# Editing a nanobody against a HigA family antidote protein

The target was an addiction module antidote protein of the HigA family.

Target sequence: MPMHDPPHPGQSLREDILPAINMSISALALHLGYSRGQLSTIINGHAGISAELAYRLELAGLGNARMWLAMQAAYDLWQAEHREHPPIKRLHVSQ

Starting nanobody, numbered sequentially along the chain: QLQLVESGGGLVQAGGSLRLSCTASGSAIGMGWFRQGPGKEREFVAYIFMRSGSAYYADSVKGRFTISRDNAKNTLYLQMNSLKSEDTAVYYCAAFDLGAPNGMVWGKGTRVTVSS

In silico complex, binder last:
């Protein structure tokens, strides 16, 4: 079966959250104590959802911090797995 | 706030499959599954935003579990294939509900036991 390519969780803020609460990016950023530019960078997938933002989203009633962090981790791991890397040999460790 | 009712849990042999269902009493922005194994903290399994269909999986289940939704029935599904003993847990449905104190509503859970 093909592997799932998760979208950046910031896109879910734009596509699912903002319409549901009927707020602009600017209004949400102000409410969370972020600049519009900071939040926009996350929503456009150029920065990740930090633990701080995840917690502020929870305080605002916009989900659960563990949920946001897990979604960000799923995205980050998928990206890391599908980018080129230098050869990394497994470390040999005696018991 | 929303009410969530899970079903589909049970006993299954390793390598087997189960399908969990969760029906919400109304529309949710997103729905997902968390699980708690014996002596462990509750952990994320999978989540889907109901409008867009954007879905997310924990690394431990990707490729084996598939989350889906039926918006007409306010119902969430989790198809669990290639089950392992470490998948044994109580599986909790969760929904993103703006009316809830923390934005999330939790079901009572359904038990999944994977025997070897």
């Amino acid at each position: 079966m093909p592997m799932h390519d998760p979208p950046h969780p910031g896109q879910s803020l734009r596509e699912d959250i903002l319409p549901a609460i009927n707020m602009s990016i600017s209004a949400l950023a102000l409410h969370l104590g972020y600049s519009r530019g900071q939040l926009s960078t996350i929503i456009n997938g150029h920065a990740g959802i930090s633990a701080e933002l995840a917690y502020r989203l929870e305080l605002a009633g916009l989900g659960n911090a563990r949920m946001w962090l897990a979604m960000q981790a799923a995205y980050d791991l998928w990206q890391a797995e599908h980018r080129e890397h230098p050869p990394i040999k497994r470390l040999h460790v005696s018991q | 706030q929303l009410q969530l009712v899970e079903s589909g849990g049970g006993l299954v042999q390793a390598g087997g499959s189960l399908r969990l269902s969760c029906t919400a009493s109304g529309s949710a922005i997103g729905m997902g599954w968390f699980r708690q194994g014996p002596g462990k903290e509750r952990e994320f399994v999978a989540y889907i935003f109901m409008r867009s269909g954007s879905a997310y999986y924990a690394d431990s289940v990707k490729g084996r579990f598939t989350i889906s939704r039926d918006n007409a029935k306010n119902t969430l599904y989790l198809q669990m294939n290639s089950l392992k003993s470490e998948d044994t847990a109580v599986y909790y449905c969760a929904a993103f509900d703006l009316g809830a104190p923390n934005g999330m509503v939790w079901g009572k859970g359904t038990r999944v036991t994977v025997s070897s």

All structures and binding outcomes here were predicted by computation, and none was measured.

## 1. Tyr56 to Val

The model suggested that changing the binder's Tyr56 to Val left affinity far lower than before. Tyrosine had lain against the target's Pro6, Pro7, Pro9 and Met71, hydrogen bonding to Ser12 and the Pro7 backbone. Valine reached only Ala70 and Met71, and probably lacked the length and flat face to cover the prolines. The start remained the template, the best design so far on which each mutant was built.

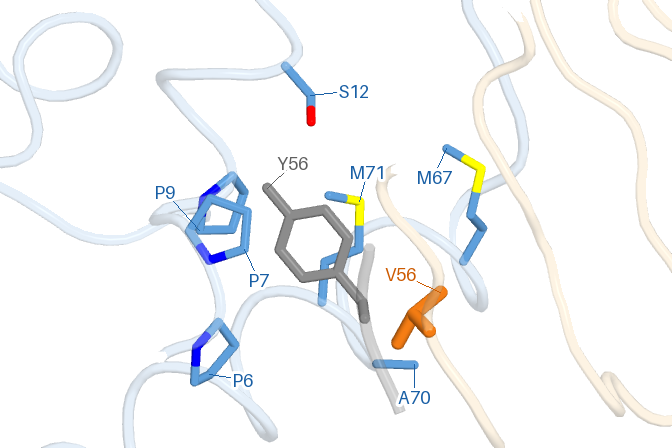
Tyr56 to Val, with the old side chain gray, the new one orange, and target residues including Pro7, Ser12 and Met71 blue. These views use one predicted model apiece and draw its polar contacts as dashes; some don't hold up in repeat predictions, and the text doesn't count them.

## 2. Leu98 to His and Met104 to Tyr

Leu98 to His with Met104 to Tyr was flagged for a predicted affinity loss. Histidine kept leucine's contact with the target's Ile21, while tyrosine retained Asn64 but gave up Gly63 and Met67. A rigid ring may have fitted less readily than methionine, though neither edit was tested alone.

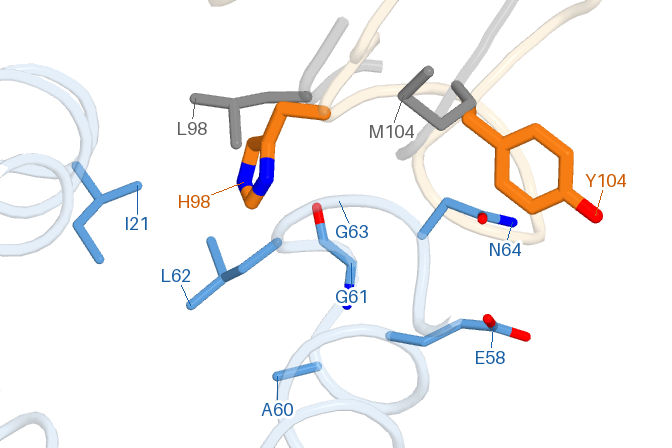
Leu98 to His and Met104 to Tyr, with target Ile21, Gly63 and Asn64.

## 3. Tyr56 to Val and Phe96 to Tyr

Predicted binding for the mutant combining Tyr56 to Val and Phe96 to Tyr was far weaker than for the template. The binder could not be placed reliably, leaving no contacts to interpret. The valine edit had been very costly alone and may have sufficed here.

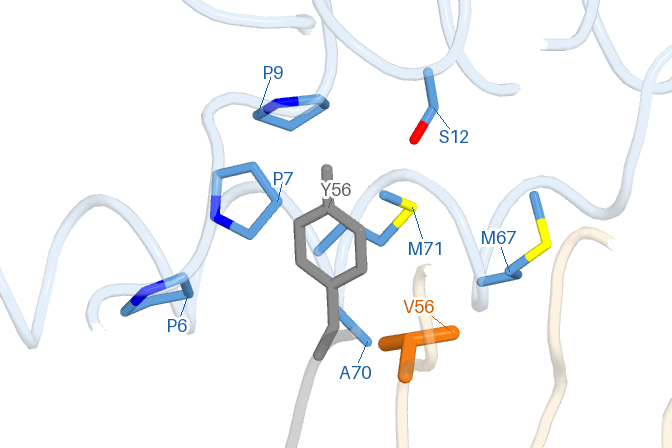
Tyr56 to Val, with target Pro6, Pro7, Pro9 and Met71.

## 4. Met104 to Arg

Met104 to Arg destabilized the modelled complex. Methionine had touched the target's Gly63, Asn64 and Met67, whereas arginine met only Asn64. It formed no salt bridge, so its positive charge may have been an uncompensated burden.

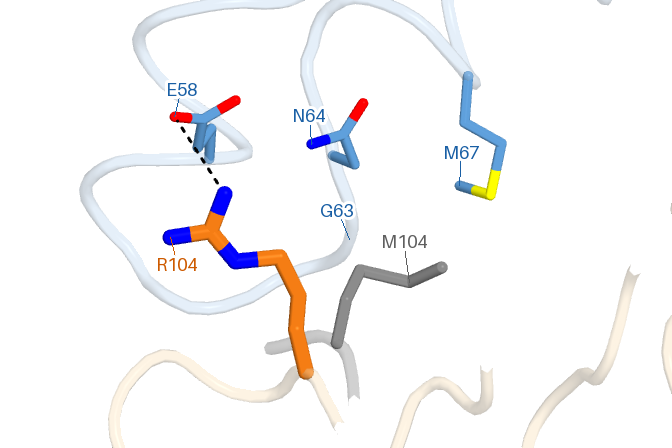
Met104 to Arg, with target Gly63, Asn64 and Met67.

## 5. Arg51 to Lys and Tyr56 to Thr

According to the structural model, Arg51 to Lys with Tyr56 to Thr decreased binding. Position 51 only grazed the target with either side chain. Threonine kept the target's Met71 but lost tyrosine's proline contacts and hydrogen bonds, making it the likelier cause.

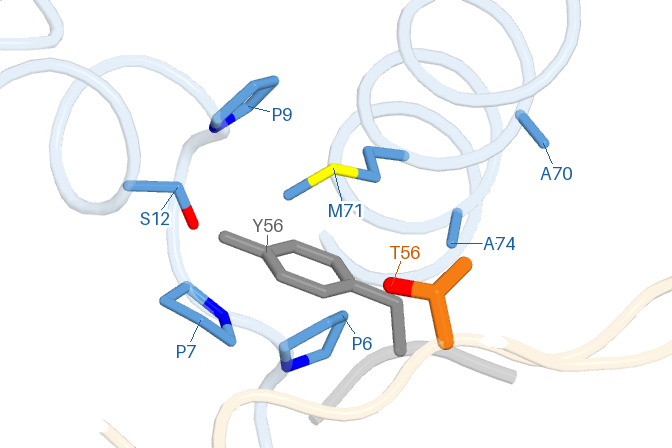
Tyr56 to Thr, with target Pro7, Ser12 and Met71.

## 6. Phe96 to Ile

The model suggested that Phe96 to Ile raised affinity. Isoleucine stayed against the target's loop residues Leu62 and Gly63 but released Ile17, which the binder's Phe49 now reached. A smaller hydrophobic side chain may have let the surfaces settle together. This mutant became the template.

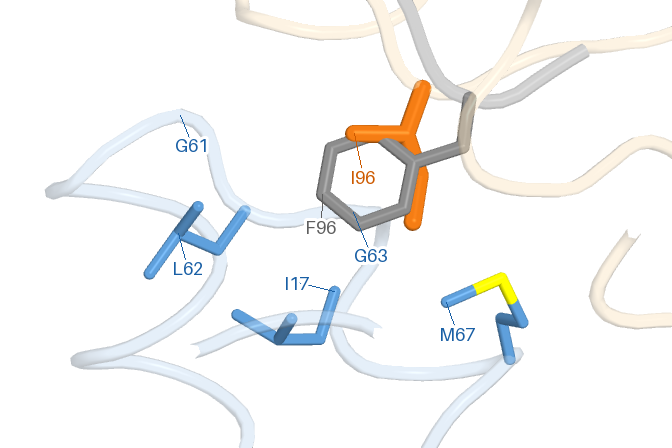
Phe96 to Ile, with target Ile17, Leu62 and Gly63.

## 7. Met104 to Gln

Met104 to Gln registered as making little difference to predicted affinity. In this template methionine rested on the target's Gly63 and Asn64, which glutamine only brushed. That packing apparently contributed little, and the template kept methionine.

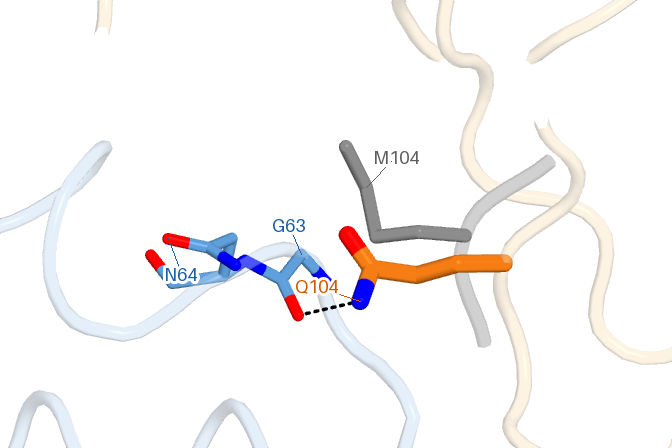
Met104 to Gln, with target Gly63 and Asn64.

## 8. Phe49 to Tyr and Ser52 to Phe

With Phe49 to Tyr and Ser52 to Phe, computed binding fell far below the template's. Phe49 had nestled among the target's Ser12, Asp16, Ile17, Trp68 and Met71, but tyrosine merely skimmed Asp16. Phenylalanine at 52 lost serine's hydrogen bonds to Asp16 and found no lasting partner. Added bulk at either position could have crowded this helical surface.

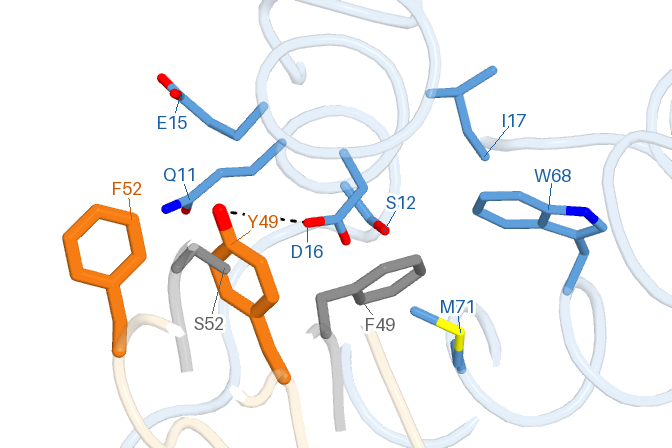
Phe49 to Tyr and Ser52 to Phe, with target Ser12, Asp16 and Trp68.

## 9. Met104 to Glu

Met104 to Glu stabilized the predicted complex. Glutamate traded methionine's packing against the target's Gly63 and Asn64 for a hydrogen bond to Asn64. Since the similarly sized glutamine had changed little, the charged carboxylate, a stronger hydrogen bond acceptor, probably mattered. Glu104 joined Ile96 in the template.

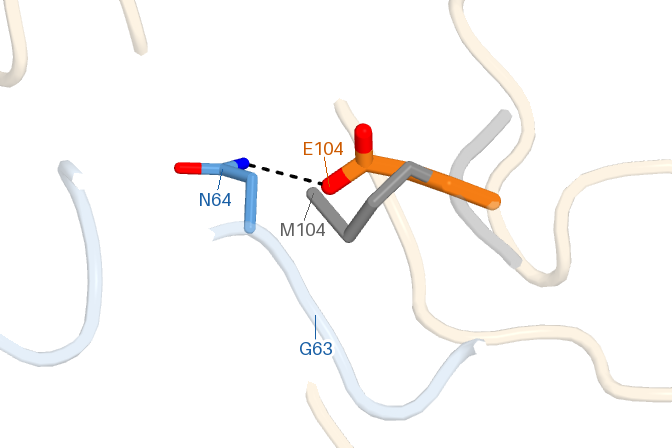
Met104 to Glu, with target Gly63 and Asn64.

## 10. Ser54 to Val and Gly103 to Tyr

In the structural model, Ser54 to Val with Gly103 to Tyr decreased binding. Valine kept serine's contact with the target's Pro7, and tyrosine leaned on Gly61, which glycine had scarcely reached. However, the binder's Tyr56 lost contact with target Pro6 and its hydrogen bond to the Pro7 backbone. Replacing a flexible glycine may also have strained the binder's loop, but the edits were not separated.

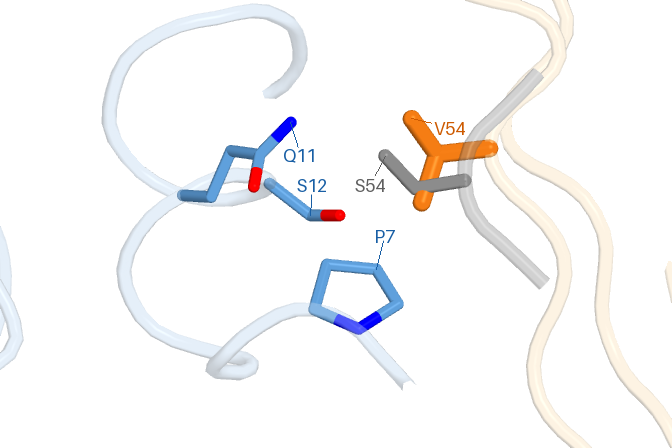
Ser54 to Val, with target Pro7, Gln11 and Ser12.

## 11. Tyr47 to Phe and Ile96 to Pro

The model suggested that Tyr47 to Phe with Ile96 to Pro left affinity much lower. Position 47 still met the target's Met67, and position 96 still met Leu62 and Gly63. The binder's Phe49 slipped off target Ile17, which hardly explained so large a loss. Proline, which lacks a backbone amide hydrogen, may have disturbed the binder's own structure.

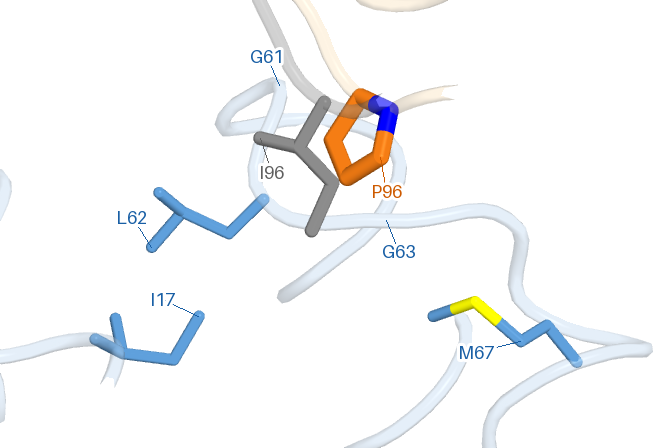
Ile96 to Pro, with target Ile17, Leu62 and Gly63.

## 12. Tyr56 to Ala

Tyr56 to Ala was flagged for a loss of computed affinity. Alanine touched the target's Ala70 and Met71 but abandoned the stretch from Pro6 to Ser12. The binder shifted, breaking its Lys62 salt bridge to target Glu81 and its Glu104 hydrogen bond to target Asn64. The tyrosine thus seemed to help position the whole nanobody.

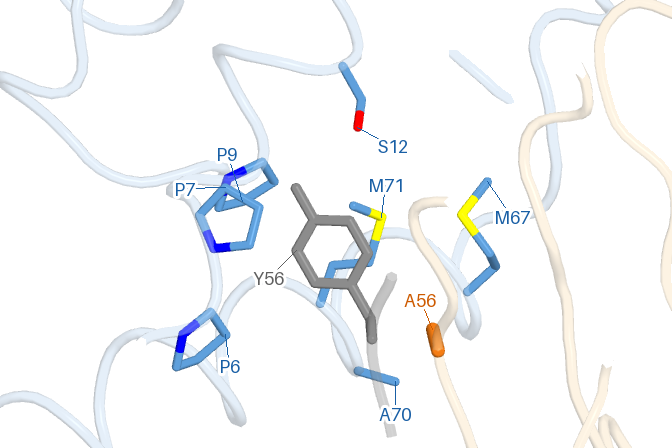
Tyr56 to Ala, with target Pro7, Ala70 and Met71.

## 13. Phe49 to Met

Predicted binding for the Phe49 to Met mutant was about level with the template's. Methionine held the target's Ser12 and Asp16 but not Ile17, Trp68 or Met71. A sizeable nonpolar side chain apparently sufficed without a ring. The template kept phenylalanine.

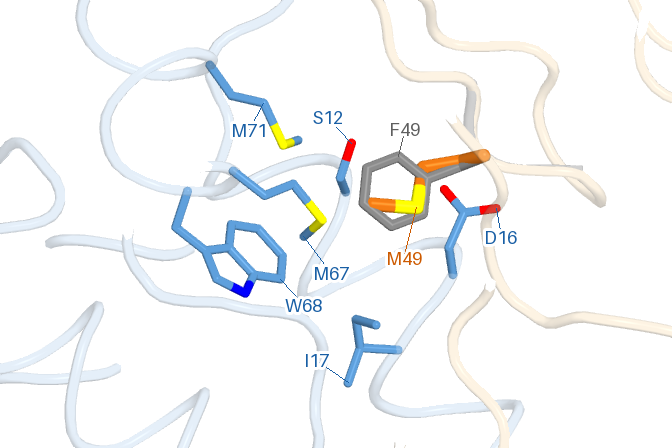
Phe49 to Met, with target Ser12, Asp16, Trp68 and Met71.

## 14. Ser52 to Asp and Tyr56 to Phe

Ser52 to Asp with Tyr56 to Phe destabilized the modelled complex. Aspartate gained a hydrogen bond to the target's Gln11 but brought negative charge beside Asp16, serine's former partner. Phenylalanine preserved much of tyrosine's packing and none of its hydrogen bonds. Repulsion, the missing hydroxyl or both could have been responsible.

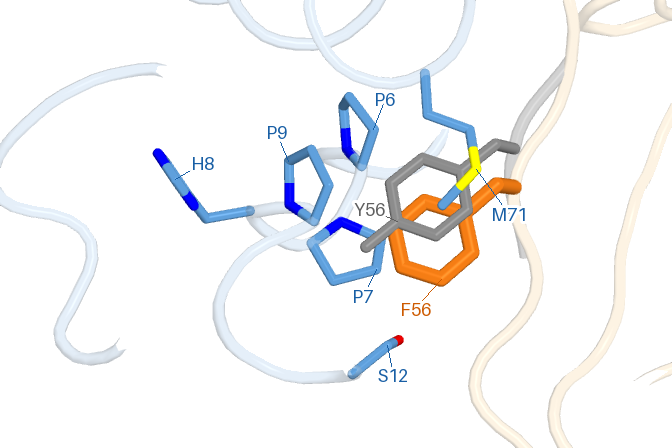
Tyr56 to Phe, with target Pro7, His8, Pro9 and Ser12.

## 15. Ser52 to Arg and Leu98 to Phe

According to the structural model, Ser52 to Arg with Leu98 to Phe reduced binding. Arginine replaced serine's hydrogen bonds to the target's Asp16 with a salt bridge, while phenylalanine kept target Leu62 but lost Ile21 and Gly61. Charged groups are costly to strip of water, so the bridge may not have repaid the lost contacts.

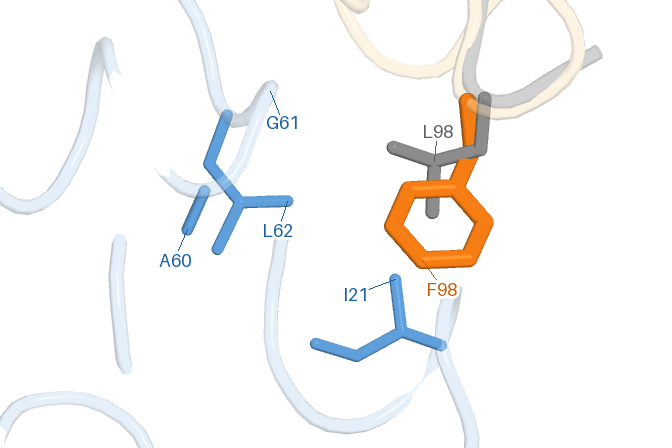
Leu98 to Phe, with target Ile21, Gly61 and Leu62.

## 16. Phe49 to Lys

The model suggested that Phe49 to Lys lowered affinity sharply. Lysine formed salt bridges with the target's Glu15 and Asp16 and left Ile17, Trp68 and Met71. Methionine had shed those same hydrophobic contacts harmlessly, so the charge was the likelier problem. It may have competed with the binder's Arg51 and Ser52, which lost their hydrogen bonds to those acidic residues.

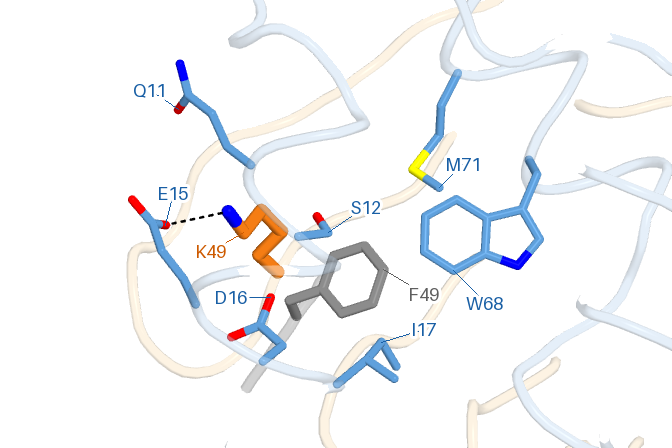
Phe49 to Lys, with target Glu15, Asp16 and Trp68.

## 17. Ile29 to Val and Ser54 to Leu

Ile29 to Val with Ser54 to Leu was flagged for a predicted affinity gain. Valine kept the target's Ala20 and released Ile17, while leucine extended serine's contact with Pro7 to Gln11 and Ser12. The binder's Tyr56 lost its hydrogen bonds to target Pro7 and Ser12, but its Phe34 and Phe44 gained packing. Broader nonpolar coverage plausibly helped, though neither edit could be credited alone. Both entered the template.

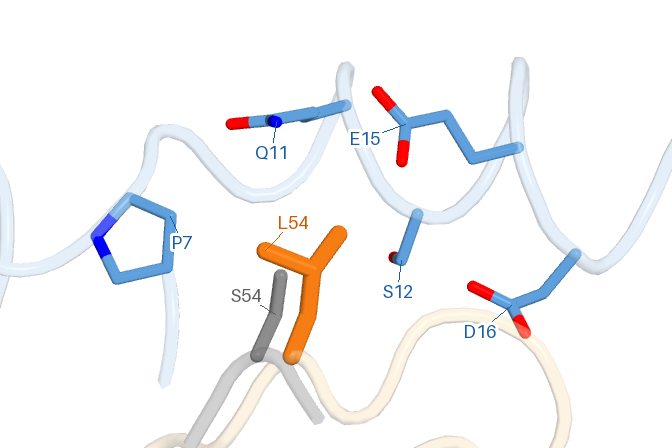
Ser54 to Leu, with target Pro7, Gln11 and Ser12.

## 18. Val29 to Asn

Expected binding for the Val29 to Asn mutant was far weaker than for the template. Both side chains touched the target's Ala20, so the contacts did not explain the drop. A polar amide may have lost water there without gaining a hydrogen bond.

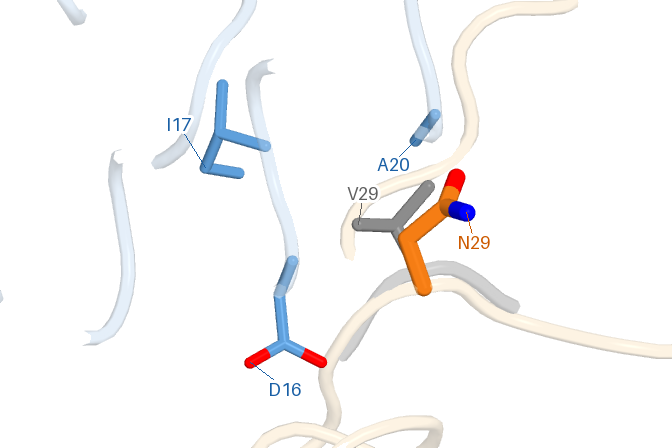
Val29 to Asn, with target Asp16, Ile17 and Ala20.

## 19. Tyr56 to Glu

Tyr56 to Glu greatly destabilized the predicted complex. Tyrosine had covered the target's Pro7, His8, Pro9, Ser12 and Met71 and hydrogen bonded to the His8 backbone. Glutamate lay against only Met71 and Ala74, nonpolar neighbours that probably suited its charge poorly.

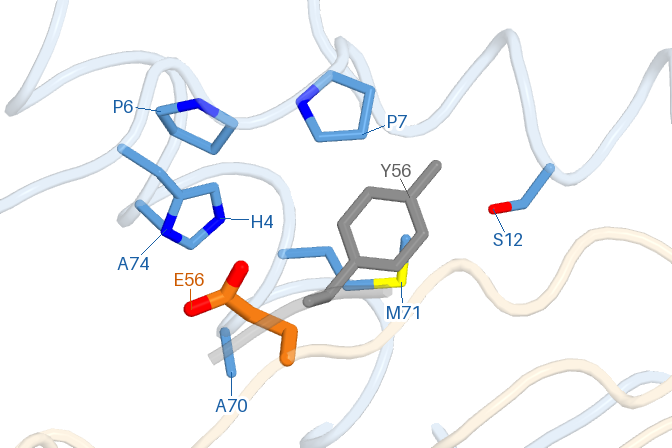
Tyr56 to Glu, with target Pro7, Met71 and Ala74.

## The best design and what the predictions favored

Mutant 17 ranked highest, with predicted binding far better than the start's. It carried Ile29 to Val, Ser54 to Leu, Phe96 to Ile and Met104 to Glu.

Final sequence: QLQLVESGGGLVQAGGSLRLSCTASGSAVGMGWFRQGPGKEREFVAYIFMRSGLAYYADSVKGRFTISRDNAKNTLYLQMNSLKSEDTAVYYCAAIDLGAPNGEVWGKGTRVTVSS

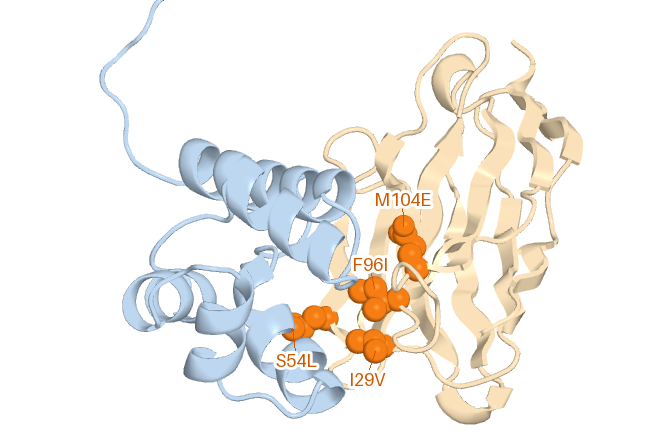
The final complex, with the target pale blue, the binder pale orange and side chains that differ from the start as orange spheres.

The predictions favored a largely hydrophobic binder face with well-placed hydrogen bonds. It presented tyrosine at 56 to the target's proline-rich loop, phenylalanine or methionine at 49 to the helix bearing Ser12 and Asp16, isoleucine at 96 to Leu62 and Gly63, and glutamate at 104 to Asn64. Paired edits supported valine at 29 with leucine at 54, and keeping the binder's Ser52 and Leu98. Salt bridges from binder Glu41 and Lys62 to target Arg66 and Glu81 were present but never probed directly.

The predictions disfavored small or acidic side chains at 56, lysine at 49, arginine at 104 and asparagine at 29. Less certainly, they also argued against proline at 96 and bulk or charge at 52. Around the target's Glu15 and Asp16, they favored preserving the existing hydrogen bonds over trading them for salt bridges.